Researcher: The target is an RNA-binding S4 domain-containing protein from a Nitrospinota bacterium: MRLDLFLTVSRLVKRRSAARSLIDRGGVRLAGSPVKAGRKLAEGDELEITLGRRELRIRVLGFAGRGAAKAAARELYEVLEERLAEETPPGEDASPGEIGGPIDFLEGR

The starting binder is an antibody Fv: VH: EVQLVESGGGLVQPGGSLRLSCAASGFFIIFHAIHWVRQAPGKGLEWVASIDQLQDDISYADSVKGRFTISADTSKNTAYLQMNSLRAEDTAVYYCARSLRGTFQYWGQGTLVTVSS VL: DIQMTQSPSSLSASVGDRVTITCRASQSIDDYLAWYQQKPGKAPKLLIYSASSLQSGVPSRFSGSRSGTDFTLTISSLQPEDFATYYCQQNLDFPLTFGQGTKVEIK

Predicted structure:
């Protein structure tokens, strides 16, 4: 499955265009290296993903079609490592103290 | 080590309110789905609510919609269940749990809520 | 909503017996099914995930299987520590739903 599609089907990113934007700005690495949106993933691949202030390393566990239910989408990967980055400089992103509802963090913007 | 510790249970009258806390350690709750599951005395398990900040999703059982609110405070690494308009049928042990592979691998010890006049 | 119908509600068995517990989903849930064990006064413990995958640290006498919308938990040789209540749970979609439970008692 393509990387950009996987990020969308797994609901790590809401839209495929947003997934491509994240990838294009270096927000996803495979084995420490930048990857292209079209990279075909395999089970067991480990991805390093930066979603705003959230940094995570995941293992791909499986693949599903676009119609996967919300609960099932969470099963497509395993979080191996997680870190909250320090507050970003003013003018880039909202400060940590302005964390809105849960939805805002899943866009990867 | 992953741990979940519930608190805030107690005796409350019908129509009253209570807030349960689920303090997490060994992981950041902003990366994981946190769930509340309850069990009335002598009864089975019932899912109540979920918050998944990584998936940007909140869900409630129909039996609690409009009365209960699940939330999280990332600075305290704690999830909450605000329970309003409590009824006798809400009497239960309330567990918080973290899911892995869509299943509940990590559970707290539970906190008892008794709704009685 | 996806309903899980679990049977039997209780059973009596002796140490060494083969025990079989079933759950039926009201619609297709593929392999999005888990089995839990619960002892009195304790939180549930995950035994099986994805219908047939054994959770780490769970004895190999436990196994899960699927045939269509019918799911089975099997204990191949019942041990004294296996007397408990067992629950199935679907994790395909919200609301997440459990079976009613099966109490396994000493004969």
């Amino acid at each position: 499955m393509r990387l950009d599609l996987f990020l969308t089907v797994s609901r790590l990113v809401k839209r495929r265009s947003a997934a491509r934007s994240l990838i294009d700005r270096g927000g996803v690495r495979l084995a420490g290296s930048p990857v292209k949106a079209g990279r075909k993933l395999a089970e067991g691949d480990e991805l390093e993903i930066t979603l705003g202030r959230r940094e995570l390393r995941i293992r791909v566990l499986g693949f599903a079609g676009r119609g996967a239910a919300k609960a099932a989408a969470r099963e497509l990967y395993e979080v191996l490592e997680e870190r909250l980055a320090e507050e970003t400089p003013p003018g880039e992103d909202a400060s940590p103290g302005e964390i809105g509802g849960p939805i805002d963090f899943l866009e990867g913007r | 080590e992953v741990q979940l510790v519930e608190s805030g249970g107690g005796l409350v009258q019908p129509g009253g309110s209570l807030r349960l806390s689920c303090a997490a350690s060994g992981f950041f709750i902003i990366f994981h789905a946190i769930h509340w599951v309850r069990q009335a005395p002598g009864k089975g398990l019932e899912w109540v609510a979920s918050i998944d900040q990584l998936q940007d999703d909140i869900s409630y059982a129909d039996s609690v919609k409009g009365r209960f609110t699940i939330s999280a405070d990332t600075s305290k690494n704690t999830a909450y269940l605000q329970m309003n308009s409590l009824r006798a049928e809400d009497t239960a042990v309330y567990y918080c749990a973290r899911s892995l592979r869509g299943t509940f691998q990590y559970w707290g010890q539970g906190t008892l809520v008794t709704v009685s006049s | 909503d996806i309903q899980m119908t679990q049977s039997p509600s209780s059973l009596s068995a002796s140490v060494g017996d083969r025990v079989t517990i079933t759950c039926r989903a009201s619609q297709s849930i593929d392999d999005y099914l888990a089995w839990y064990q619960q002892k009195p006064g304790k939180a549930p413990k995950l035994l099986i995930y994805s219908a047939s995958s054994l959770q780490s640290g769970v004895p190999s006498r436990f196994s899960g299987s699927r045939s269509g919308t019918d799911f089975t938990l099997t204990i191949s040789s019942l041990q004294p520590e296996d007397f408990a209540t067992y629950y199935c749970q679907q994790n395909l979609d919200f609301p997440l739903t459990f079976g009613q439970g099966t109490k396994v008692e000493i004969k």

Where do they meet?

Modeller: All structures and binding changes here are computational predictions, not observations. Numbering is sequential along each chain; H: and L: mark the heavy and light chains, and unprefixed residues are the target's. CDR-H1 lies against strands carrying Arg54, Leu56 and Glu82. CDR-H2 reaches Arg11, Leu12 and Arg74, while CDR-H3 meets Leu61 and Glu78. The light chain covers Ala69 to Ala72, where a loop enters a helix. Each variant is compared with the reference, the best design so far.

Researcher: What does L:D93Y do?

Modeller: L:Asp93, in CDR-L3, rests against Ala69. The variant underperforms in silico, so the aspartate stays. No reliable pose emerges, which leaves the cause open.

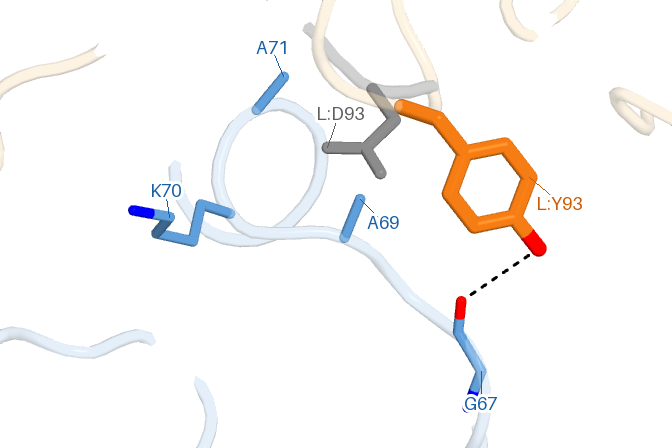
L:D93Y near Ala69, Lys70 and Ala71, with the old side chain gray, the new one orange and target residues blue. Dashes in these pictures mark polar contacts in a single prediction; the text counts only contacts that most of the models share.

Researcher: And H:Q53A, in CDR-H2?

Modeller: H:Gln53 hydrogen-bonds to Arg54 through its backbone. The mutation is predicted to weaken binding and is dropped. The pose is uncertain; alanine keeps the same backbone groups, so any effect on that bond would probably be indirect.

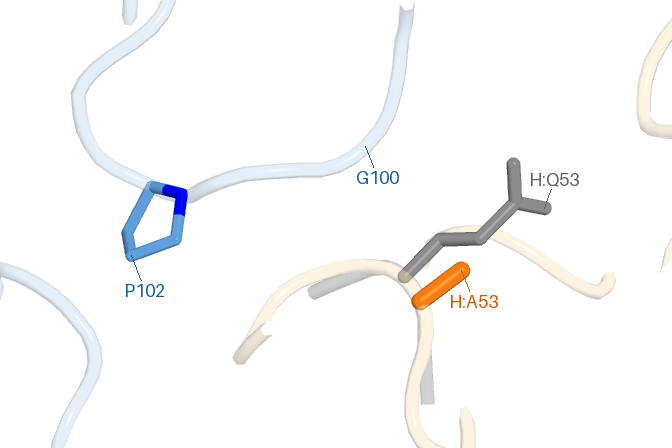
H:Q53A with the target's Gly100 and Pro102.

Researcher: What about H:I30T?

Modeller: H:Ile30, in CDR-H1, packs against Arg54. Threonine is predicted to be advantageous, and this variant becomes the reference. It keeps the packing and adds hydrogen bonds to Arg54 from both backbone and side chain. A branched residue with a hydroxyl probably suits arginine, which has a greasy stem and a polar tip.

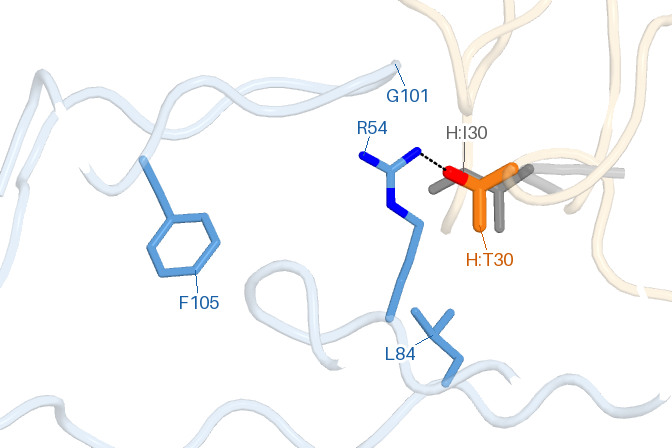
H:I30T with Arg54, Leu84, Gly101 and Phe105.

Researcher: How does H:F31N fare next door?

Modeller: H:Phe31 lies across Arg54, Glu55, Leu56, Glu82 and Arg83, and its backbone hydrogen-bonds to Arg74. Asparagine is predicted to be severely damaging, so phenylalanine remains. The complex cannot be modelled with confidence, but a small polar amide is unlikely to replace a ring covering so much strand surface.

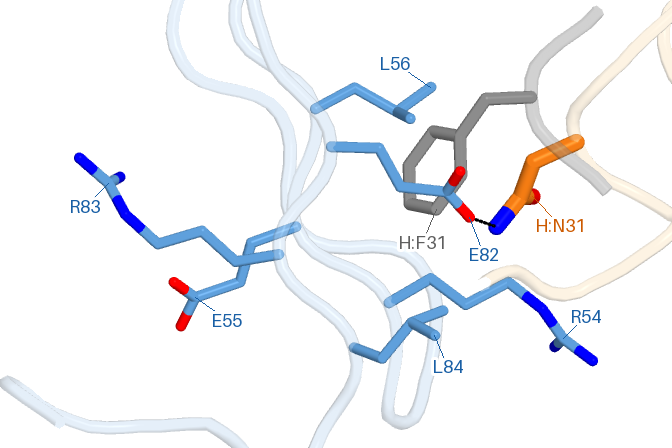
H:F31N with Arg54, Glu55, Leu56, Glu82, Arg83 and Leu84.

Researcher: What happens with H:F27W?

Modeller: H:Phe27 only grazes Glu82. Tryptophan is computed to be unfavorable and is not kept. Its contact is just as marginal, so the interface offers no explanation. This position often supports the fold of CDR-H1, which a bigger ring might disturb.

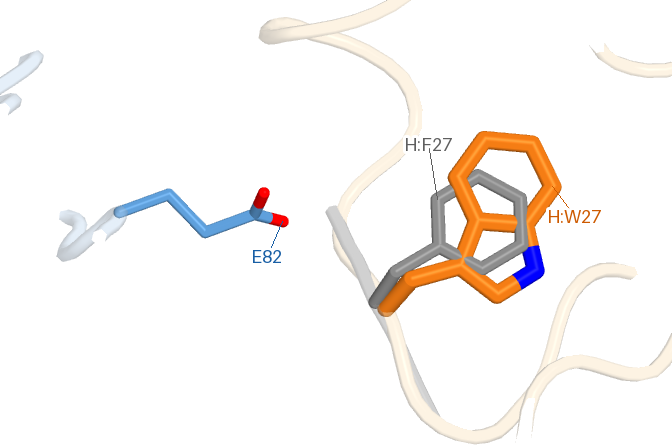
H:F27W beside Glu82.

Researcher: And H:D52M?

Modeller: H:Asp52, in CDR-H2, forms a salt bridge with Arg74. The variant outperforms the reference in silico and replaces it. Methionine packs against Arg74 and Glu75, and the pose shifts. H:Phe28 gains Arg83, and H:Phe31 trades Glu55 for Leu12 and Leu51, while H:Thr30 loses its packing and backbone bond with Arg54. A neutral, flexible side chain may fit better between opposite charges, though the benefit could also come from the repositioning.

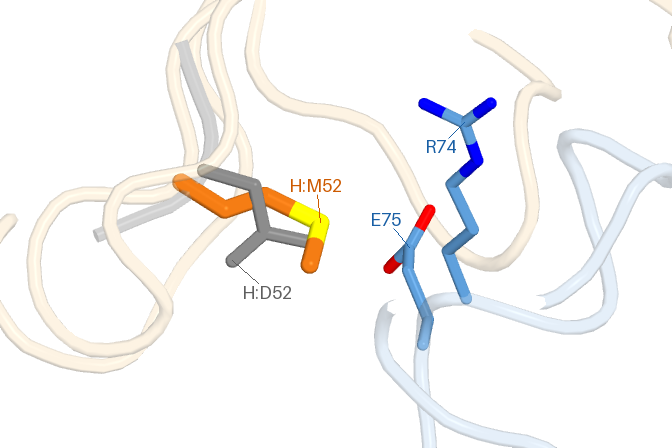
H:D52M with Arg74 and Glu75, the old binder laid onto the new pose.

Researcher: What does L:D93Y do on this reference?

Modeller: Here L:Asp93 only brushes Ala69, Lys70 and Ala71. The mutation is predicted to strengthen binding and joins the reference. Tyrosine packs against Ala69 and Lys70, and H:Ser59 gains a hydrogen bond to Arg74. The same mutation underperforms on the starting design, so its value depends on context. Perhaps the shifted pose lets the ring lie along alanine and the lysine's hydrocarbon stem.

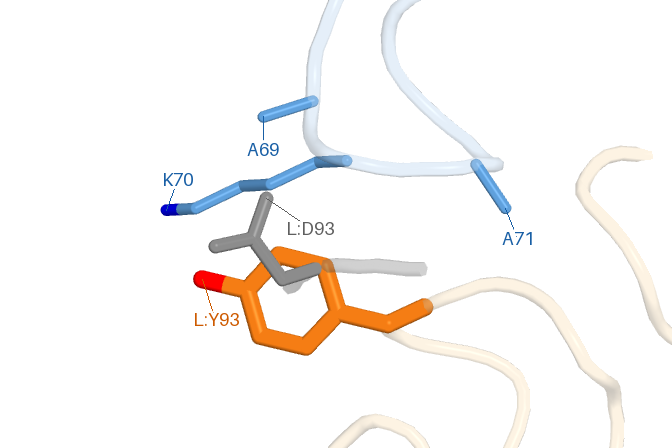
L:D93Y with Ala69, Lys70 and Ala71.

Researcher: How about H:G102A, in CDR-H3?

Modeller: H:Gly102 makes only glancing contact with Glu75. Alanine is predicted to be tolerated, with no clear gain, so the reference stands. It packs against Ala71, and both its backbone and H:Ser99 hydrogen-bond to Glu75. There seems to be room for a methyl group, but extra contacts need not improve a design.

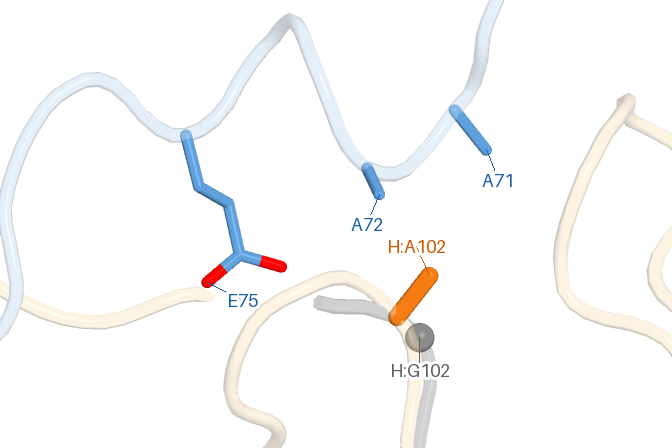
H:G102A with Ala71, Ala72 and Glu75.

Researcher: And H:R101S?

Modeller: H:Arg101 packs against Leu61 and Ala72, hydrogen-bonds to the Ala72 backbone, and uses its own backbone to bond with Glu75. Serine is computed to be neutral and is not adopted. It retains the Ala72 packing and the Glu75 bond, suggesting that the long charged side chain adds little overall.

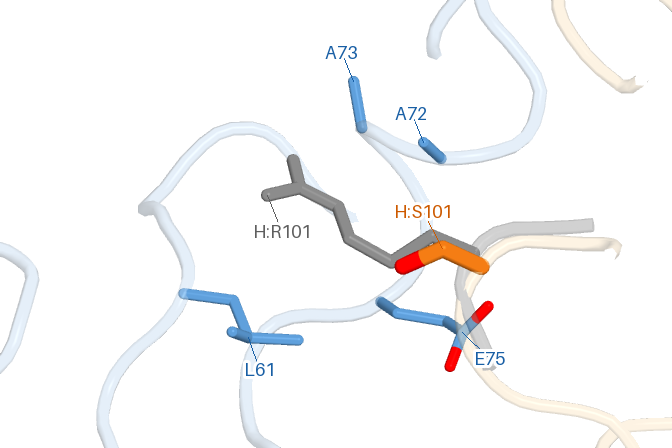
H:R101S with Leu61, Ala72, Ala73 and Glu75.

Researcher: What comes of H:F27Y?

Modeller: H:Phe27 still sits at the fringe of Glu82. Tyrosine is predicted to diminish binding, so it is set aside. It gets no better hold on Glu82, and H:His32 loses its packing there. Both tyrosine and tryptophan add bulk and a polar group, either of which might unsettle the loop.

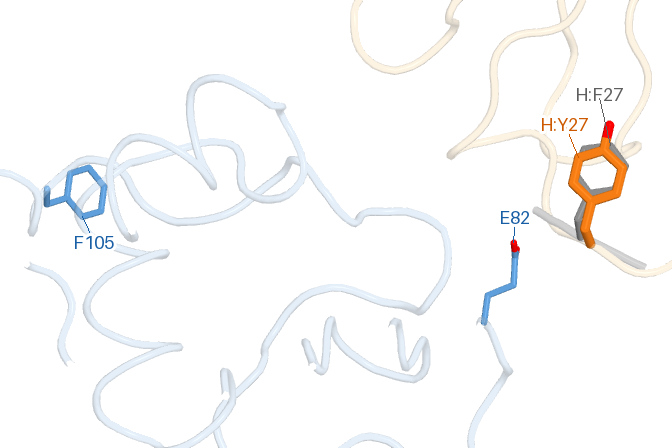
H:F27Y with Glu82 and Phe105.

Researcher: What about H:L54W?

Modeller: H:Leu54, in CDR-H2, nestles against Arg11 and Leu12. Tryptophan is computed to be strongly unfavorable, and leucine stays. The new residue hydrogen-bonds to the backbone of Arg11 and Leu12 and packs against Leu12, Leu51 and Gly100 to Pro102. However, the pose moves and H:Gln55 loses its bond to the Ser10 backbone. The ring is probably too large to fit without displacing its neighbors.

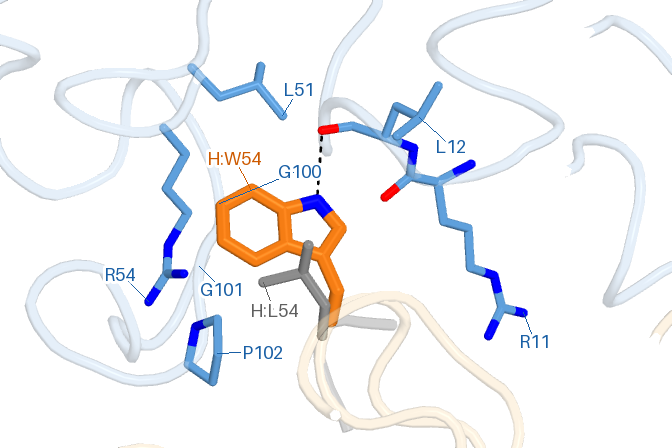
H:L54W with Arg11, Leu12, Leu51, Arg54 and Gly100 to Pro102, the old binder laid onto the new pose.

Researcher: And H:S99Y, in CDR-H3?

Modeller: H:Ser99 scarcely reaches Glu75. This variant underperforms by a wide margin in silico and is discarded. Tyrosine packs against Glu75, but the pose shifts and H:Met52 loses that same partner. Crowding is a likely cause: a light contact does not guarantee space for a ring.

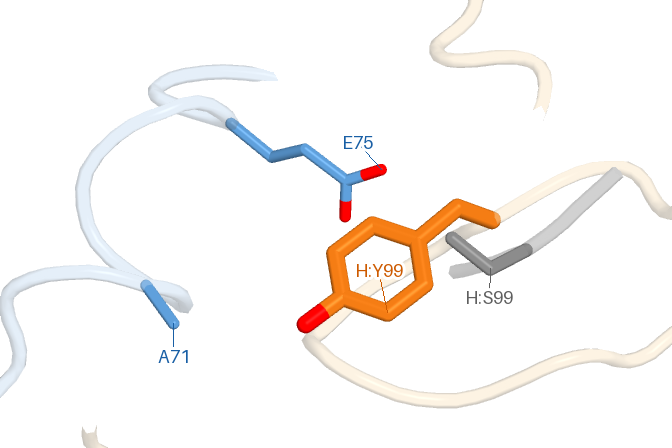
H:S99Y with Ala71 and Glu75.

Researcher: What does H:D57N do?

Modeller: H:Asp57, in CDR-H2, now forms a salt bridge with Arg74. The mutation is predicted to weaken binding, so the reference is unchanged. Asparagine makes only a hydrogen bond to Arg74. Since the two side chains have nearly the same shape, the lost charge is the probable reason.

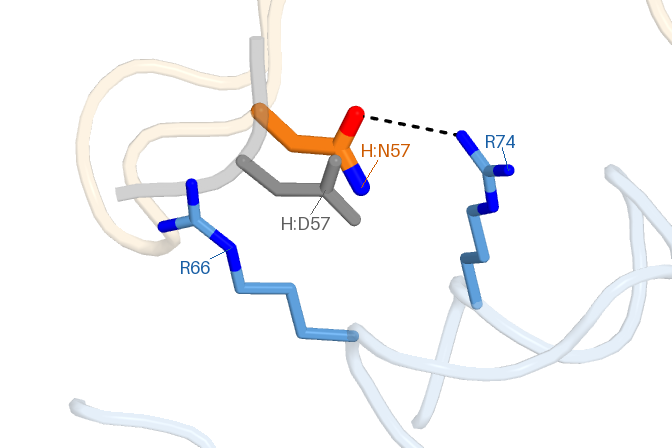
H:D57N with Arg66 and Arg74.

Researcher: How does L:Y32W fare?

Modeller: L:Tyr32, in CDR-L1, leans on Ala72. Tryptophan is predicted to be tolerated without a clear advantage, and tyrosine is retained. The larger ring also packs against Ala72, while elsewhere H:Thr30 gains a hydrogen bond to Arg54. Either ring seems sufficient to cover so small a side chain.

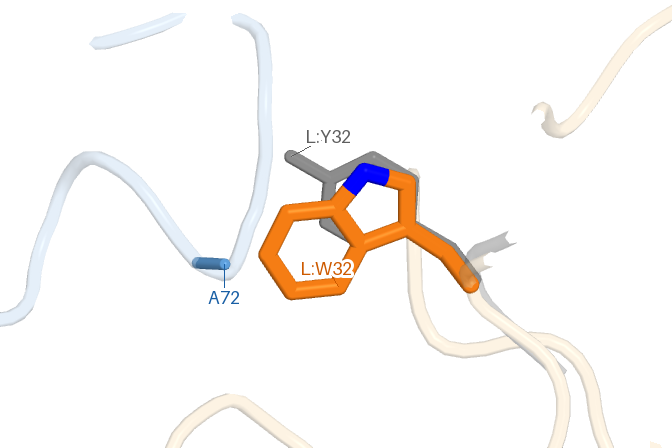
L:Y32W against Ala72.

Researcher: And H:S59Y?

Modeller: H:Ser59, in CDR-H2, hydrogen-bonds to Arg74. Tyrosine is predicted to be damaging and is not carried forward. It keeps a hydrogen bond and adds packing against Arg74, but L:Phe94 loses its own contact with that arginine. The two rings may compete for the same surface.

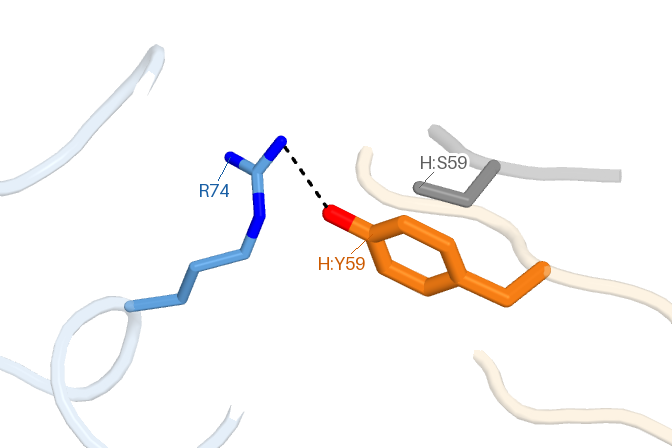
H:S59Y beside Arg74.

Researcher: Which design comes out best overall?

Modeller: The one carrying H:I30T/H:D52M/L:D93Y. It far outperforms the start in silico, and its interface is modelled with confidence. Its sequence is: VH: EVQLVESGGGLVQPGGSLRLSCAASGFFITFHAIHWVRQAPGKGLEWVASIMQLQDDISYADSVKGRFTISADTSKNTAYLQMNSLRAEDTAVYYCARSLRGTFQYWGQGTLVTVSS VL: DIQMTQSPSSLSASVGDRVTITCRASQSIDDYLAWYQQKPGKAPKLLIYSASSLQSGVPSRFSGSRSGTDFTLTISSLQPEDFATYYCQQNLYFPLTFGQGTKVEIK

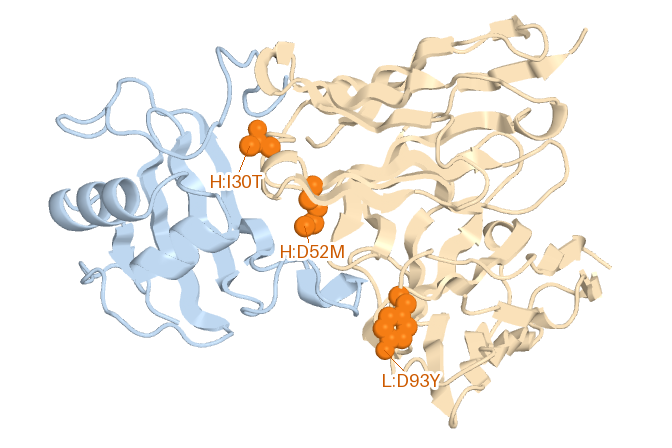
The final complex, with the target pale blue, the binder pale orange and side chains that differ from the start as orange spheres.

Researcher: What does this target want from a binder?

Modeller: The predictions favor aromatic cover on the strands, with H:Phe31 over Leu12, Leu51, Arg54 and Leu56, and H:Phe28 and H:His32 around Glu82. Threonine is preferred to isoleucine at H:30, although its Arg54 contacts fade in the final pose. Near Arg11 and Leu12, they favor a medium hydrophobic side chain, H:Leu54, with H:Gln55 bonding to Ser10 and Tyr77.

Around Arg74, the favored combination is a negative charge at H:57, methionine at H:52, a small hydroxyl at H:59 and the ring of L:Phe94. Tyrosine at L:93 suits Ala69 and Lys70, but only with the heavy-chain mutations in place. H:101, H:102 and L:32 show some latitude.

The predictions disfavor shrinking H:Phe31 or H:Gln53, neutralizing H:Asp57, and adding bulk at H:27, H:54, H:59 or H:99, where a larger side chain often costs a neighbor its contact.